The target is a glycosyltransferase subfamily 4-like N-terminal domain-containing protein from Hyphomicrobiales.

Target sequence: MTARAVLVIHLSSRENGNKVLKFIEDLREQGDSVTVLASSETTSMYADLAVTVWPDGAPRGVLRLLALVRRISWAQFAAIHDFDASRRTKAYRWFIRPSPPWYVSPFVRVSGGTAGSR

Starting minibinder sequence: HEEEEEEEELAEEAEEVFKDRYWDIYEKKNGQPPKSFIELLEYILNNYDEEDEEAAAMADVAEEFLEYLQQ

The two are predicted to dock like this:
């Protein structure tokens, strides 16, 4: 049995970076095989981590967008965790076939690393 | 040459995705099939439910695809 393959979408370098990194670490501790869909803004955050990084997650042009979606579809991820939650990533969801369970960064509050740690 | 063939393959795949999702909708609404793929794309752009964020996202891709086809 191969590890459960999951995709984490992290396209923006906003202050969410530590939250995404923590989430990825938790997935890896559970034994998941994590791939990160990154952009030019975020790819350097993963340079020293033992995760697979796809660095062109925000392509320009419809053909490059379609090529990306084709690649995601062929990987057949068990789940996608979307920390970008944008109109762009909603389009990706429509084109991915088959469409795996899709989680929009609804965990930001729970996984957000608020100072509410007690 | 290889890049042109790859672009054509991707465009054909995308066309099939749009047709799979919208061709029957068009026919049901208009009483006949679209006369062309471009007409289908224009229909999507002009008839999507703006409050359905996923339909809006598909309309955005349709608009970009029309621009690609018209170059």
């Amino acid at each position: 049995m191969t590890a459960r393959a999951v995709l984490v979408i992290h396209l923006s370098s906003r202050e969410n970076g530590n939250k995404v990194l923590k989430f990825i670490e938790d997935l890896r501790e559970q034994g998941d095989s994590v791939t990160v869909l990154a952009s030019s803004e975020t790819t350097s955050m993963y340079a020293d981590l033992a995760v697979t990084v796809w660095p062109d997650g925000a392509p320009r042009g419809v053909l490059r967008l379609l090529a990306l979606v084709r690649r995601i579809s062929w990987a057949q991820f068990a789940a996608i965790h979307d920390f970008d939650a944008s109109r762009r990533t909603k389009a990706y969801r429509w084109f991915i076939r088959p469409s795996p369970p899709w989680y929009v960064s609804p965990f930001v509050r729970v996984s957000g690393g608020t100072a509410g740690s007690r | 040459h290889e890049e042109e063939e790859e672009e054509e393959e991707l465009a054909e795949e995308a066309e099939e995705v749009f047709k799979d999702r919208y061709w029957d909708i068009y026919e049901k609404k208009n009483g006949q099939p679209p006369k062309s793929f471009i007409e289908l794309l224009e229909y999507i752009l002009n008839n999507y439910d703006e409050e359905d964020e996923e339909a809006a996202a598909m309309a955005d891709v349709a608009e970009e695809f029309l621009e690609y086809l018209q170059q």

All structures and outcomes described here are computed predictions rather than experimental measurements.

Problem: In the binder's first helix, Ala14 rests against target Leu66, while Gln70, in the third helix, has no lasting contact with the target. How does A14L/Q70L compare with the starting design, the first parent?

Solution: It ranks worse and is dropped. The complex cannot be modelled with confidence. Leucine may be too large for the space beside target Leu66, although the change at position 70 could also contribute.

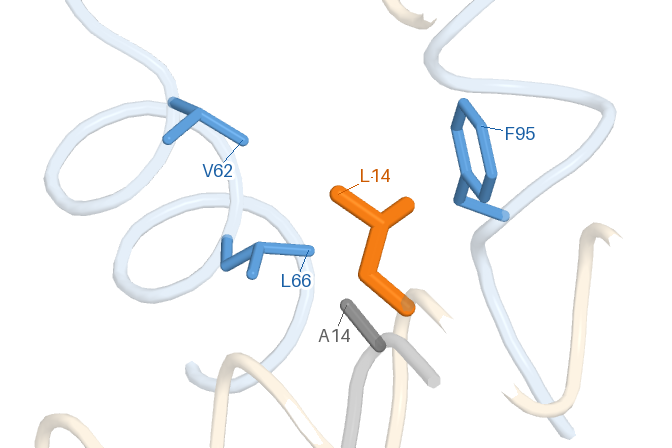
A14L near target Val62, Leu66 and Phe95, with the old side chain in gray, the new one in orange and target residues in blue. Only one of the repeated predictions is pictured each time, with dashes for its possible hydrogen bonds; the text counts only contacts that most of the models share.

Problem: Binder Phe65, in the third helix, lies against target Val62, and Ala11, in the first, makes no regular contact. What does A11R/F65K do?

Solution: Predicted binding is greatly reduced, so the parent stays. No reliable placement of the binder emerges. A charged lysine is probably a poor partner for nonpolar target Val62, and Arg11 might also disturb the binder's own packing.

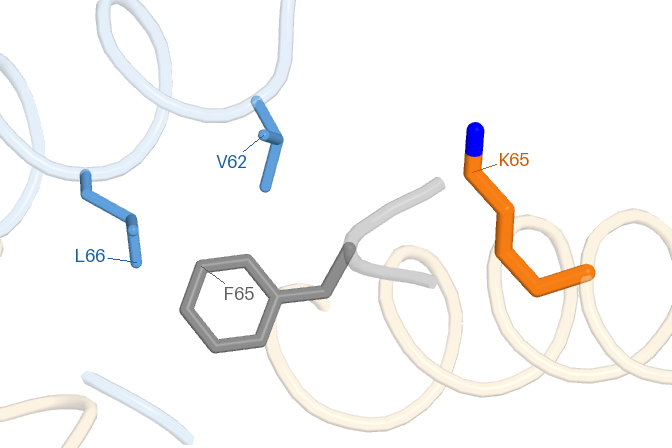
F65K near target Val62 and Leu66, with the variant laid onto the parent's pose.

Problem: Binder Glu13 forms a salt bridge with target Arg70. Binder Glu54, in the third helix, forms one with target Arg93, and both touches and hydrogen-bonds to target Trp94. What follows from E13D/E54Y?

Solution: Predicted binding is essentially unchanged, and the parent is retained. The shorter Asp13 loses steady contact with the target. Tyr54 lies against target Lys90 and Trp94 and hydrogen-bonds to Arg93, which may make up for the lost salt bridges.

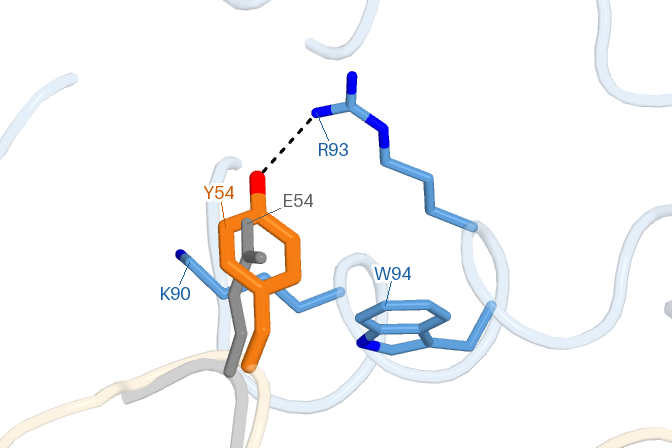
E54Y with target Lys90, Arg93 and Trp94, with the parent laid onto the new pose.

Problem: Along the binder's first helix, Leu10 touches target Ala67 and Arg70, and Ala14 touches target Leu66. How does L10V/A14W fare?

Solution: The pair is predicted to be damaging and is discarded. Its docking is too uncertain to give contacts. Valine has less reach than leucine and suits a helix less well, while tryptophan needs far more room than alanine, so either could unseat this helix.

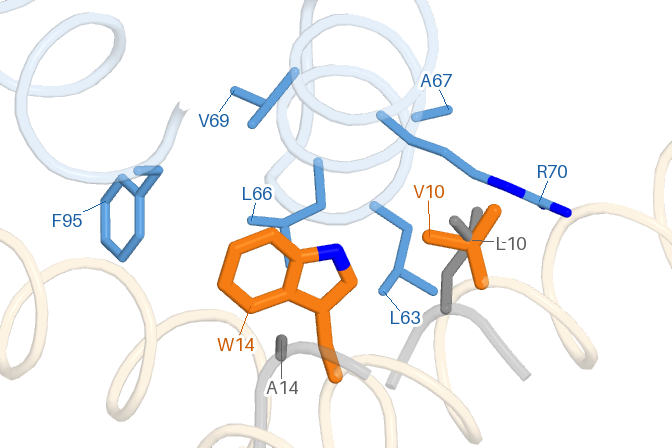
L10V/A14W amid target Leu63, Leu66, Ala67, Arg70 and Phe95.

Problem: Binder Val17, further along the first helix, sits against the ring of target Phe95. What is the effect of V17E?

Solution: It is predicted to diminish binding and is not kept. The binder's position becomes uncertain. Since this change comes alone, the loss belongs to position 17. The likely cause is a carboxylate, which prefers water, replacing a nonpolar side chain against an aromatic ring.

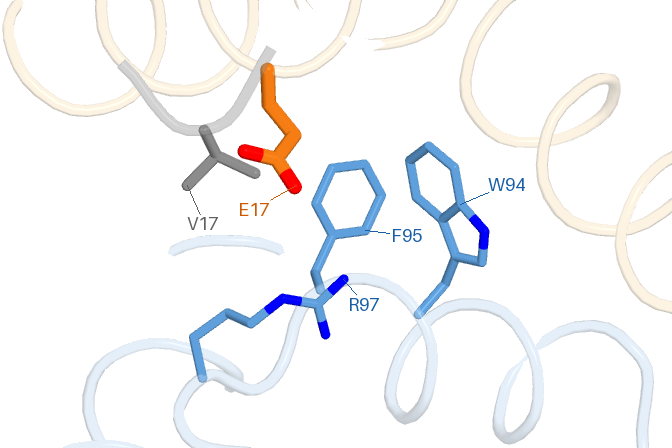
V17E near target Trp94, Phe95 and Arg97.

Problem: Binder Phe18, in the first helix, also touches target Phe95, and binder Glu54 engages target Arg93 and Trp94. Where does F18Y/E54D rank?

Solution: It ranks better and becomes the parent. Tyr18 still meets target Phe95, and Asp54 preserves the salt bridge to Arg93 as well as the hydrogen bond and packing with Trp94. With the same partners as before, the contacts do not explain the gain. A shorter acid may hold them with less flexibility, or the added hydroxyl may help, but neither change is tested alone.

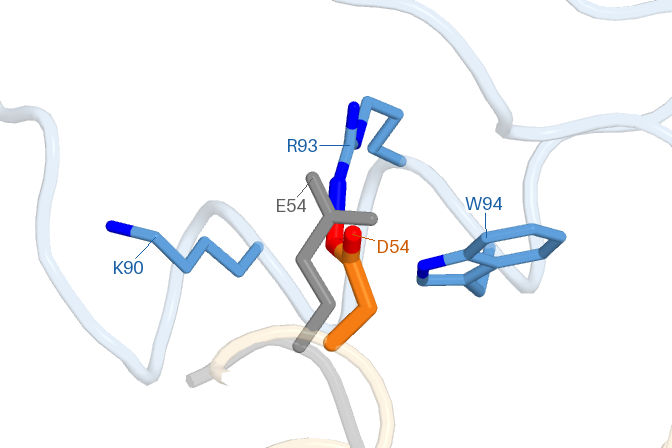
E54D with target Lys90, Arg93 and Trp94, with the previous binder laid onto the new pose.

Problem: In the new parent, binder Val17 touches target Phe95 and Arg97, and binder Tyr18 touches Phe95. What happens with V17W/Y18M?

Solution: The design ranks far worse, and both changes are abandoned. The model offers no trustworthy arrangement of the two proteins. Tryptophan may overfill the space that valine occupies, and methionine removes an aromatic partner of target Phe95.

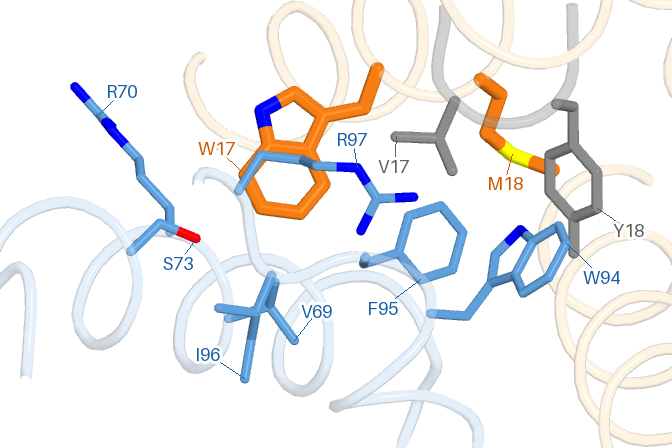
V17W/Y18M near target Arg70, Trp94, Phe95 and Arg97.

Problem: In the binder's third helix, Asp54 pairs with target Arg93 and hydrogen-bonds to Trp94, while Asp60 pairs with target Arg87. What comes of D54Q/D60Y?

Solution: It is predicted to be very harmful, and the parent stands. Gln54 keeps only its packing against target Trp94, and Tyr60 lies along target Arg87 and Arg88. Losing both salt bridges on this basic surface is the likely cost. Tyr54 was tolerated earlier, but unlike glutamine it hydrogen-bonded to target Arg93 and added contact with Lys90.

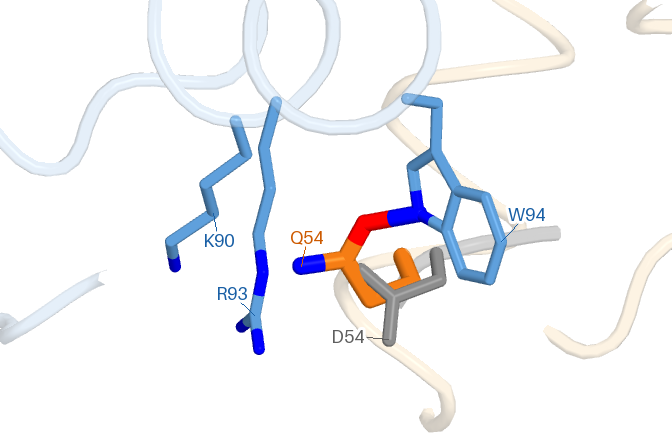
D54Q with target Lys90, Arg93 and Trp94.

Problem: Binder Asp60 makes its salt bridge to target Arg87, and Glu67, later in the same helix, has no consistent partner on the target. How does D60E/E67D compare?

Solution: The swaps are predicted to be harmless but bring no clear gain, so they are not adopted. Glu60 keeps the bridge and also leans on target Arg87, while Asp67 stays out of contact. Binder Glu53 shifts its salt bridge from target Lys90 to Arg87, and binder Ala14 picks up target Phe95. Charge seems to matter more than length at position 60.

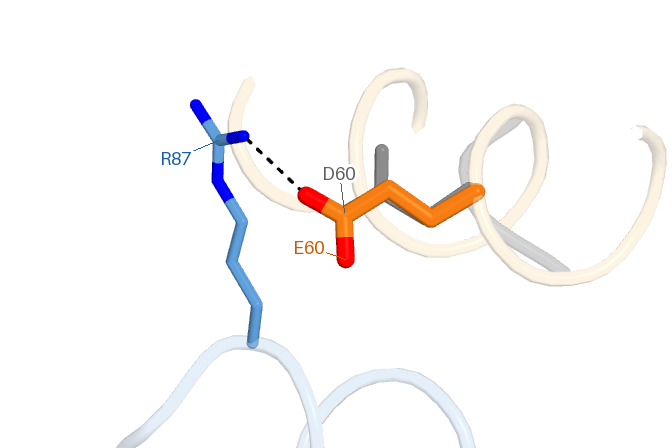
D60E beside target Arg87.

Problem: Binder Tyr18 rests on target Phe95, and binder Asp60 pairs with target Arg87. What does Y18L/D60W do to the ranking?

Solution: The design ranks worse and is set aside. Leu18 still touches target Phe95, and Trp60 spreads over target Leu65, Arg87, Arg88 and Ala91. However, the bridge to Arg87 is gone, as is the one between binder Asp54 and target Arg93. The wider contact apparently cannot offset the loss of these charge pairs, the ring at position 18, or both.

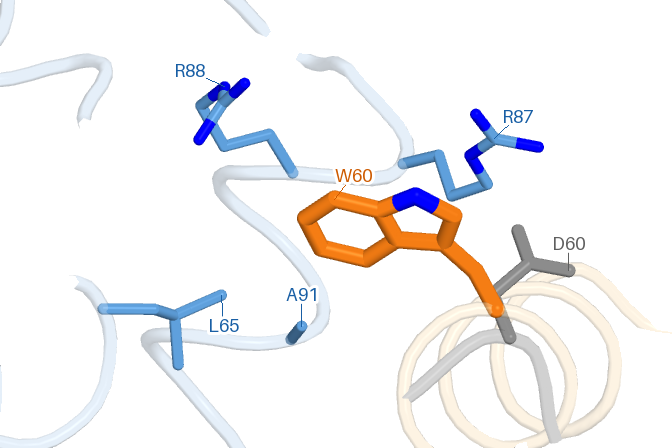
D60W with target Leu65, Arg87, Arg88 and Ala91.

Problem: Binder Glu6, early in the first helix, forms a salt bridge with target Arg70, and binder Lys28 makes no sustained contact. What is the result of E6Y/K28R?

Solution: Predicted binding is improved, and this design takes over as the parent. Tyr6 only grazes target Ala67 and Arg70, Arg28 remains off the interface, and binder Ala14 gains contact with target Phe95. These small differences do not readily explain the result. The bridge from position 6 appears dispensable, perhaps because binder Glu9 and Glu13 can also serve target Arg70.

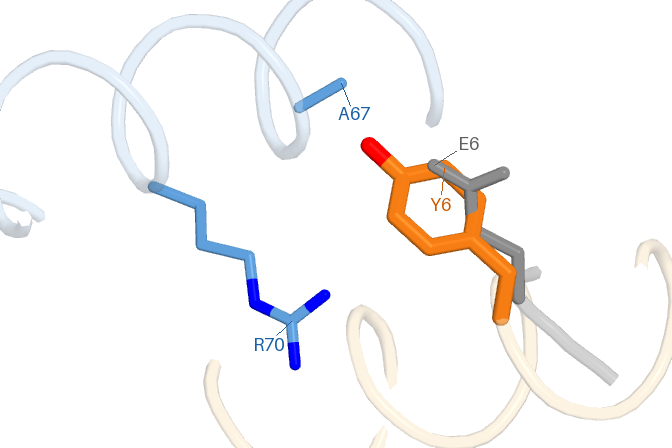
E6Y beside target Ala67 and Arg70.

Problem: Binder Ala56, in the third helix, only brushes target Arg87. How does A56F fare?

Solution: This single change is predicted to be damaging and is rejected. Phe56 does lie against target Arg87, so added contact is no guarantee of a better design. The ring may crowd the arginine or neighbouring binder residues, though the contacts do not reveal the cause.

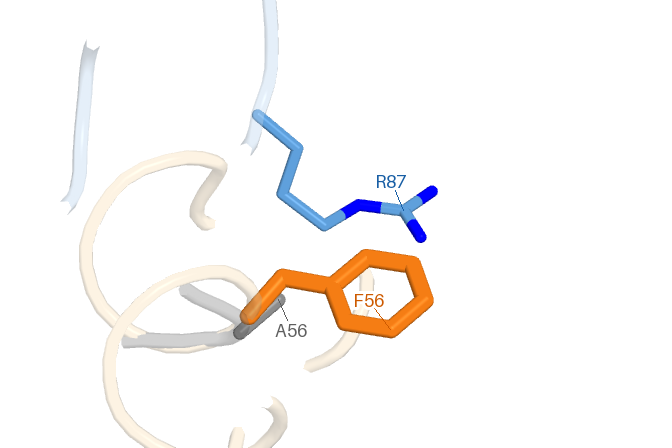
A56F beside target Arg87.

Problem: Binder Arg21, in the first helix, lies against target Trp94, and binder Ala56 is in faint contact with target Arg87. What follows from R21Q/A56D?

Solution: Predicted binding is sharply reduced, and the parent remains. No dependable model of the complex results. Glutamine gives up the long, cationic side chain that suits a tryptophan ring. Aspartate, despite the arginine nearby, favors a helix much less than alanine does, so both changes are plausible causes.

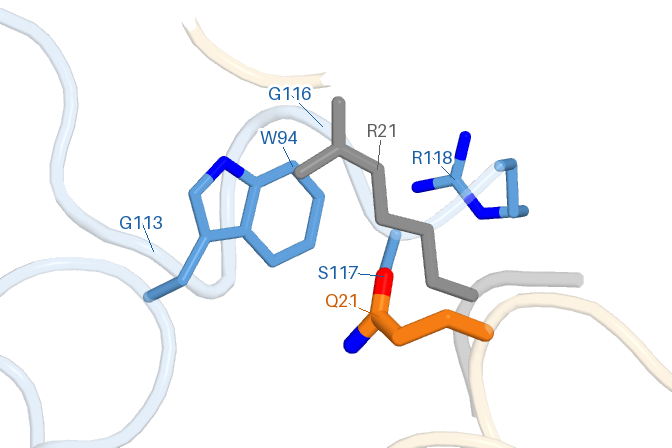
R21Q near target Trp94, Ser117 and Arg118.

Problem: Binder Ala14 now touches target Leu66 and Phe95, while Tyr68, near the end of the third helix, covers target Val62 and Leu63. Where does A14V/Y68M rank?

Solution: It ranks far worse and goes no further. The binding mode is left unresolved. Every larger residue tried at position 14 appears in a poorer design, which suggests a tight space, but each comes with a second change. Here, losing the broad ring of Tyr68 could matter as much.

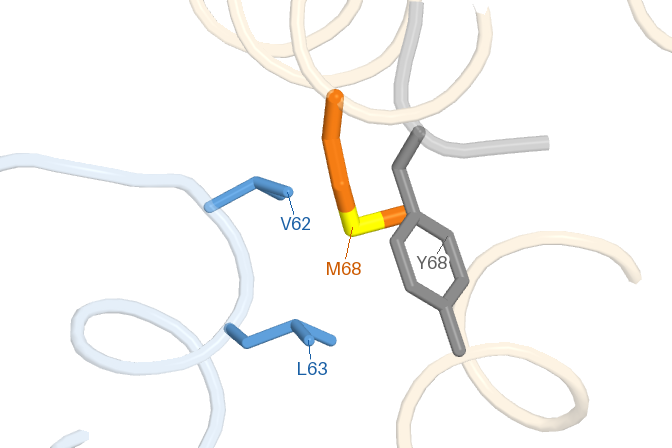
Y68M beside target Val62 and Leu63.

Problem: Binder Glu9, in the first helix, forms a salt bridge with target Arg70, and Glu64, in the third, touches target Val62. What does E9K/E64A do?

Solution: It is predicted to diminish binding, and neither change is kept. Lys9 brings a positive charge close to target Arg70, probably turning attraction into repulsion. Ala64 still touches target Val62, but its smaller, nonpolar side chain may share the blame.

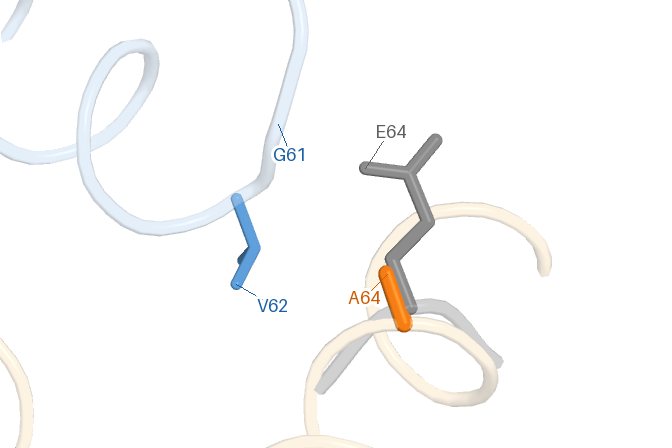
E64A beside target Gly61 and Val62.

Problem: Binder Tyr48, in a loop, and binder Ala56 each make only glancing contact with target Arg87. What happens with Y48E/A56I?

Solution: The combination is predicted to be harmful and is dropped. Glu48 finds no stable partner, Ile56 presses against target Arg87, and binder Asp54 loses its hydrogen bond to target Trp94. As with phenylalanine, extra bulk at position 56 may disturb the fit, although removing Tyr48 could also contribute.

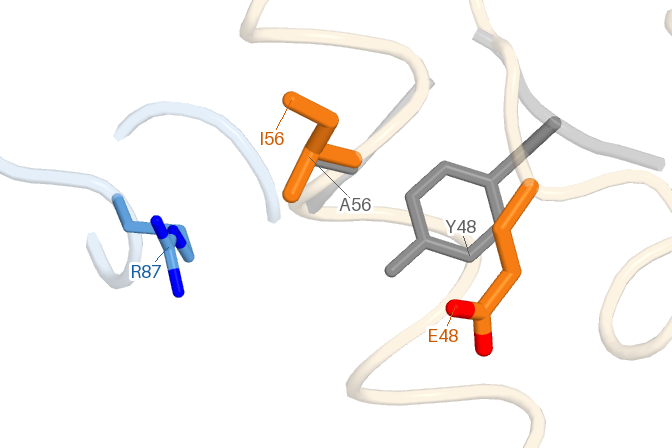
Y48E/A56I around target Arg87.

Problem: Binder Tyr6 lightly touches target Ala67 and Arg70, and Met58, in the third helix, nestles against target Trp94 and Phe95. How does Y6E/M58F compare?

Solution: It ranks far worse, leaving the parent in place. Glu6 only skims target Arg70, and Phe58 touches both aromatic residues. Binder Ala56 moves against target Arg87, while binder Arg21 loses target Trp94. A rigid ring may fit here less well than flexible methionine, but the design also undoes part of an earlier favorable pair.

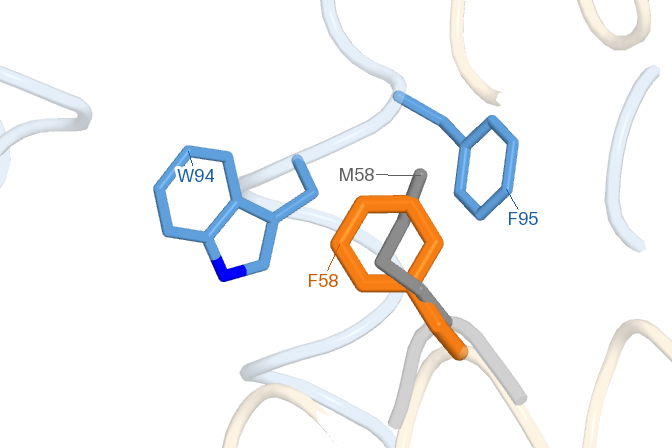
M58F with target Trp94 and Phe95.

Problem: In the current parent, binder Phe65 makes only marginal contact with target Val62. What is the effect of F65L?

Solution: It is predicted to boost binding, and the design becomes the parent. Leu65 settles against target Val62, while binder Tyr68 gives up its contact with that residue. The gain belongs to this one change. Together with the earlier lysine design, it suggests that the position needs a nonpolar side chain and that leucine fits more snugly than a ring.

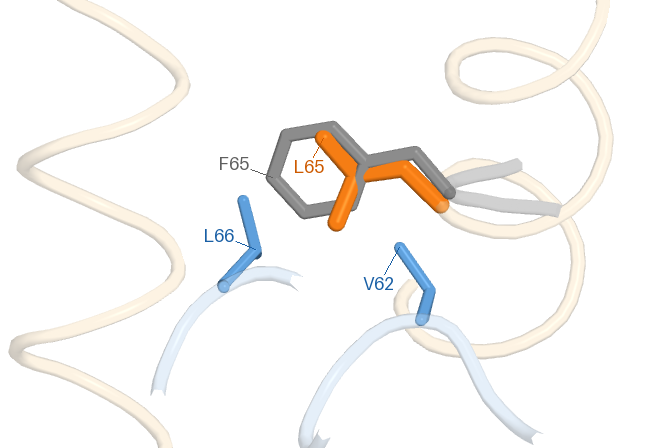
F65L beside target Val62 and Leu66.

Problem: Binder Asp20, in the first helix, forms a salt bridge with target Arg97. Binder Glu64 touches target Val62 and, in this parent, hydrogen-bonds to its backbone. How does D20E/E64M fare?

Solution: Predicted binding is reduced, and the parent is kept. Glu20 maintains the salt bridge, Met64 lies against target Gly61 and Val62, and binder Tyr68 regains Val62. The backbone hydrogen bond disappears, a likely cost that would also fit the alanine design, though the longer acid at position 20 cannot be cleared.

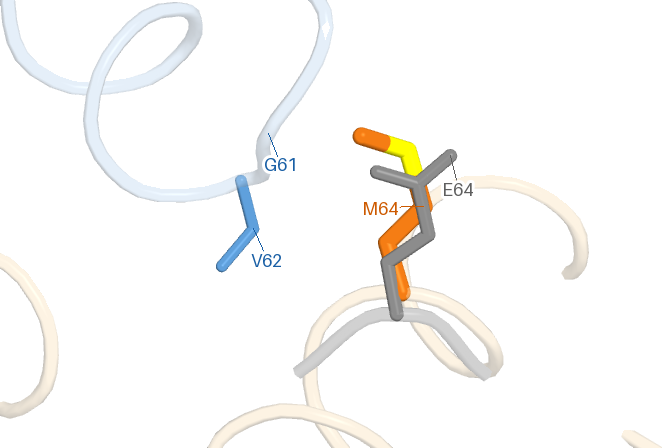
E64M beside target Gly61 and Val62.

The best design overall carries E6Y/F18Y/K28R/E54D/F65L. It ranks far better than the starting design, and its interface is predicted with confidence.

Final sequence: HEEEEYEEELAEEAEEVYKDRYWDIYERKNGQPPKSFIELLEYILNNYDEEDEDAAAMADVAEELLEYLQQ

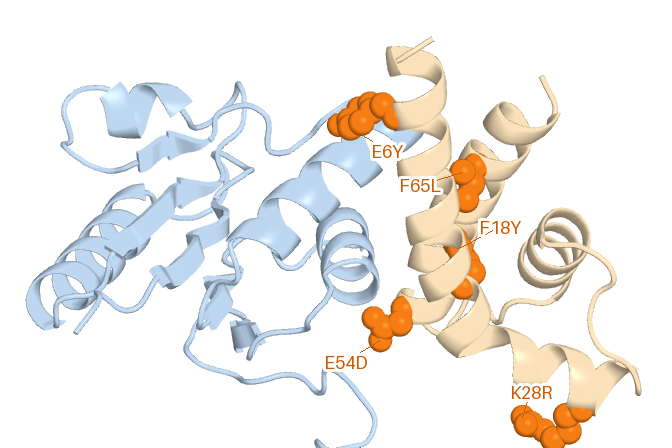
The whole final complex, with the target in pale blue, the binder in pale orange and side chains that differ from the start as orange spheres.

Against this target, the predictions favor closely fitted side chains from the binder's first and third helices. Target Trp94 and Phe95 are met by binder Val17, aromatic Tyr18, long and cationic Arg21, flexible Met58 and Val61. Target Val62, Leu63, Leu66 and Ala67 are covered by binder Leu10, Ala14, Leu65 and Tyr68, with leucine preferred to phenylalanine at position 65.

The target's arginines favor acidic partners: binder Glu9 and Glu13 for Arg70, Asp20 for Arg97, Asp54 for Arg93, and aspartate or glutamate at position 60 for Arg87. Binder Glu64 adds a hydrogen bond to the backbone of target Val62. Not every salt bridge appears essential, since designs lacking the one from position 6, or those from 13 and 54, hold their rank or improve it.

The predictions argue against charge at binder positions 17 and 65, a positive residue facing target Arg70, anything larger than alanine at 14 or 56, and aromatic rings in place of the acid at 60. Only the lessons from V17E, A56F and F65L rest on single changes, and the others are inferred from pairs.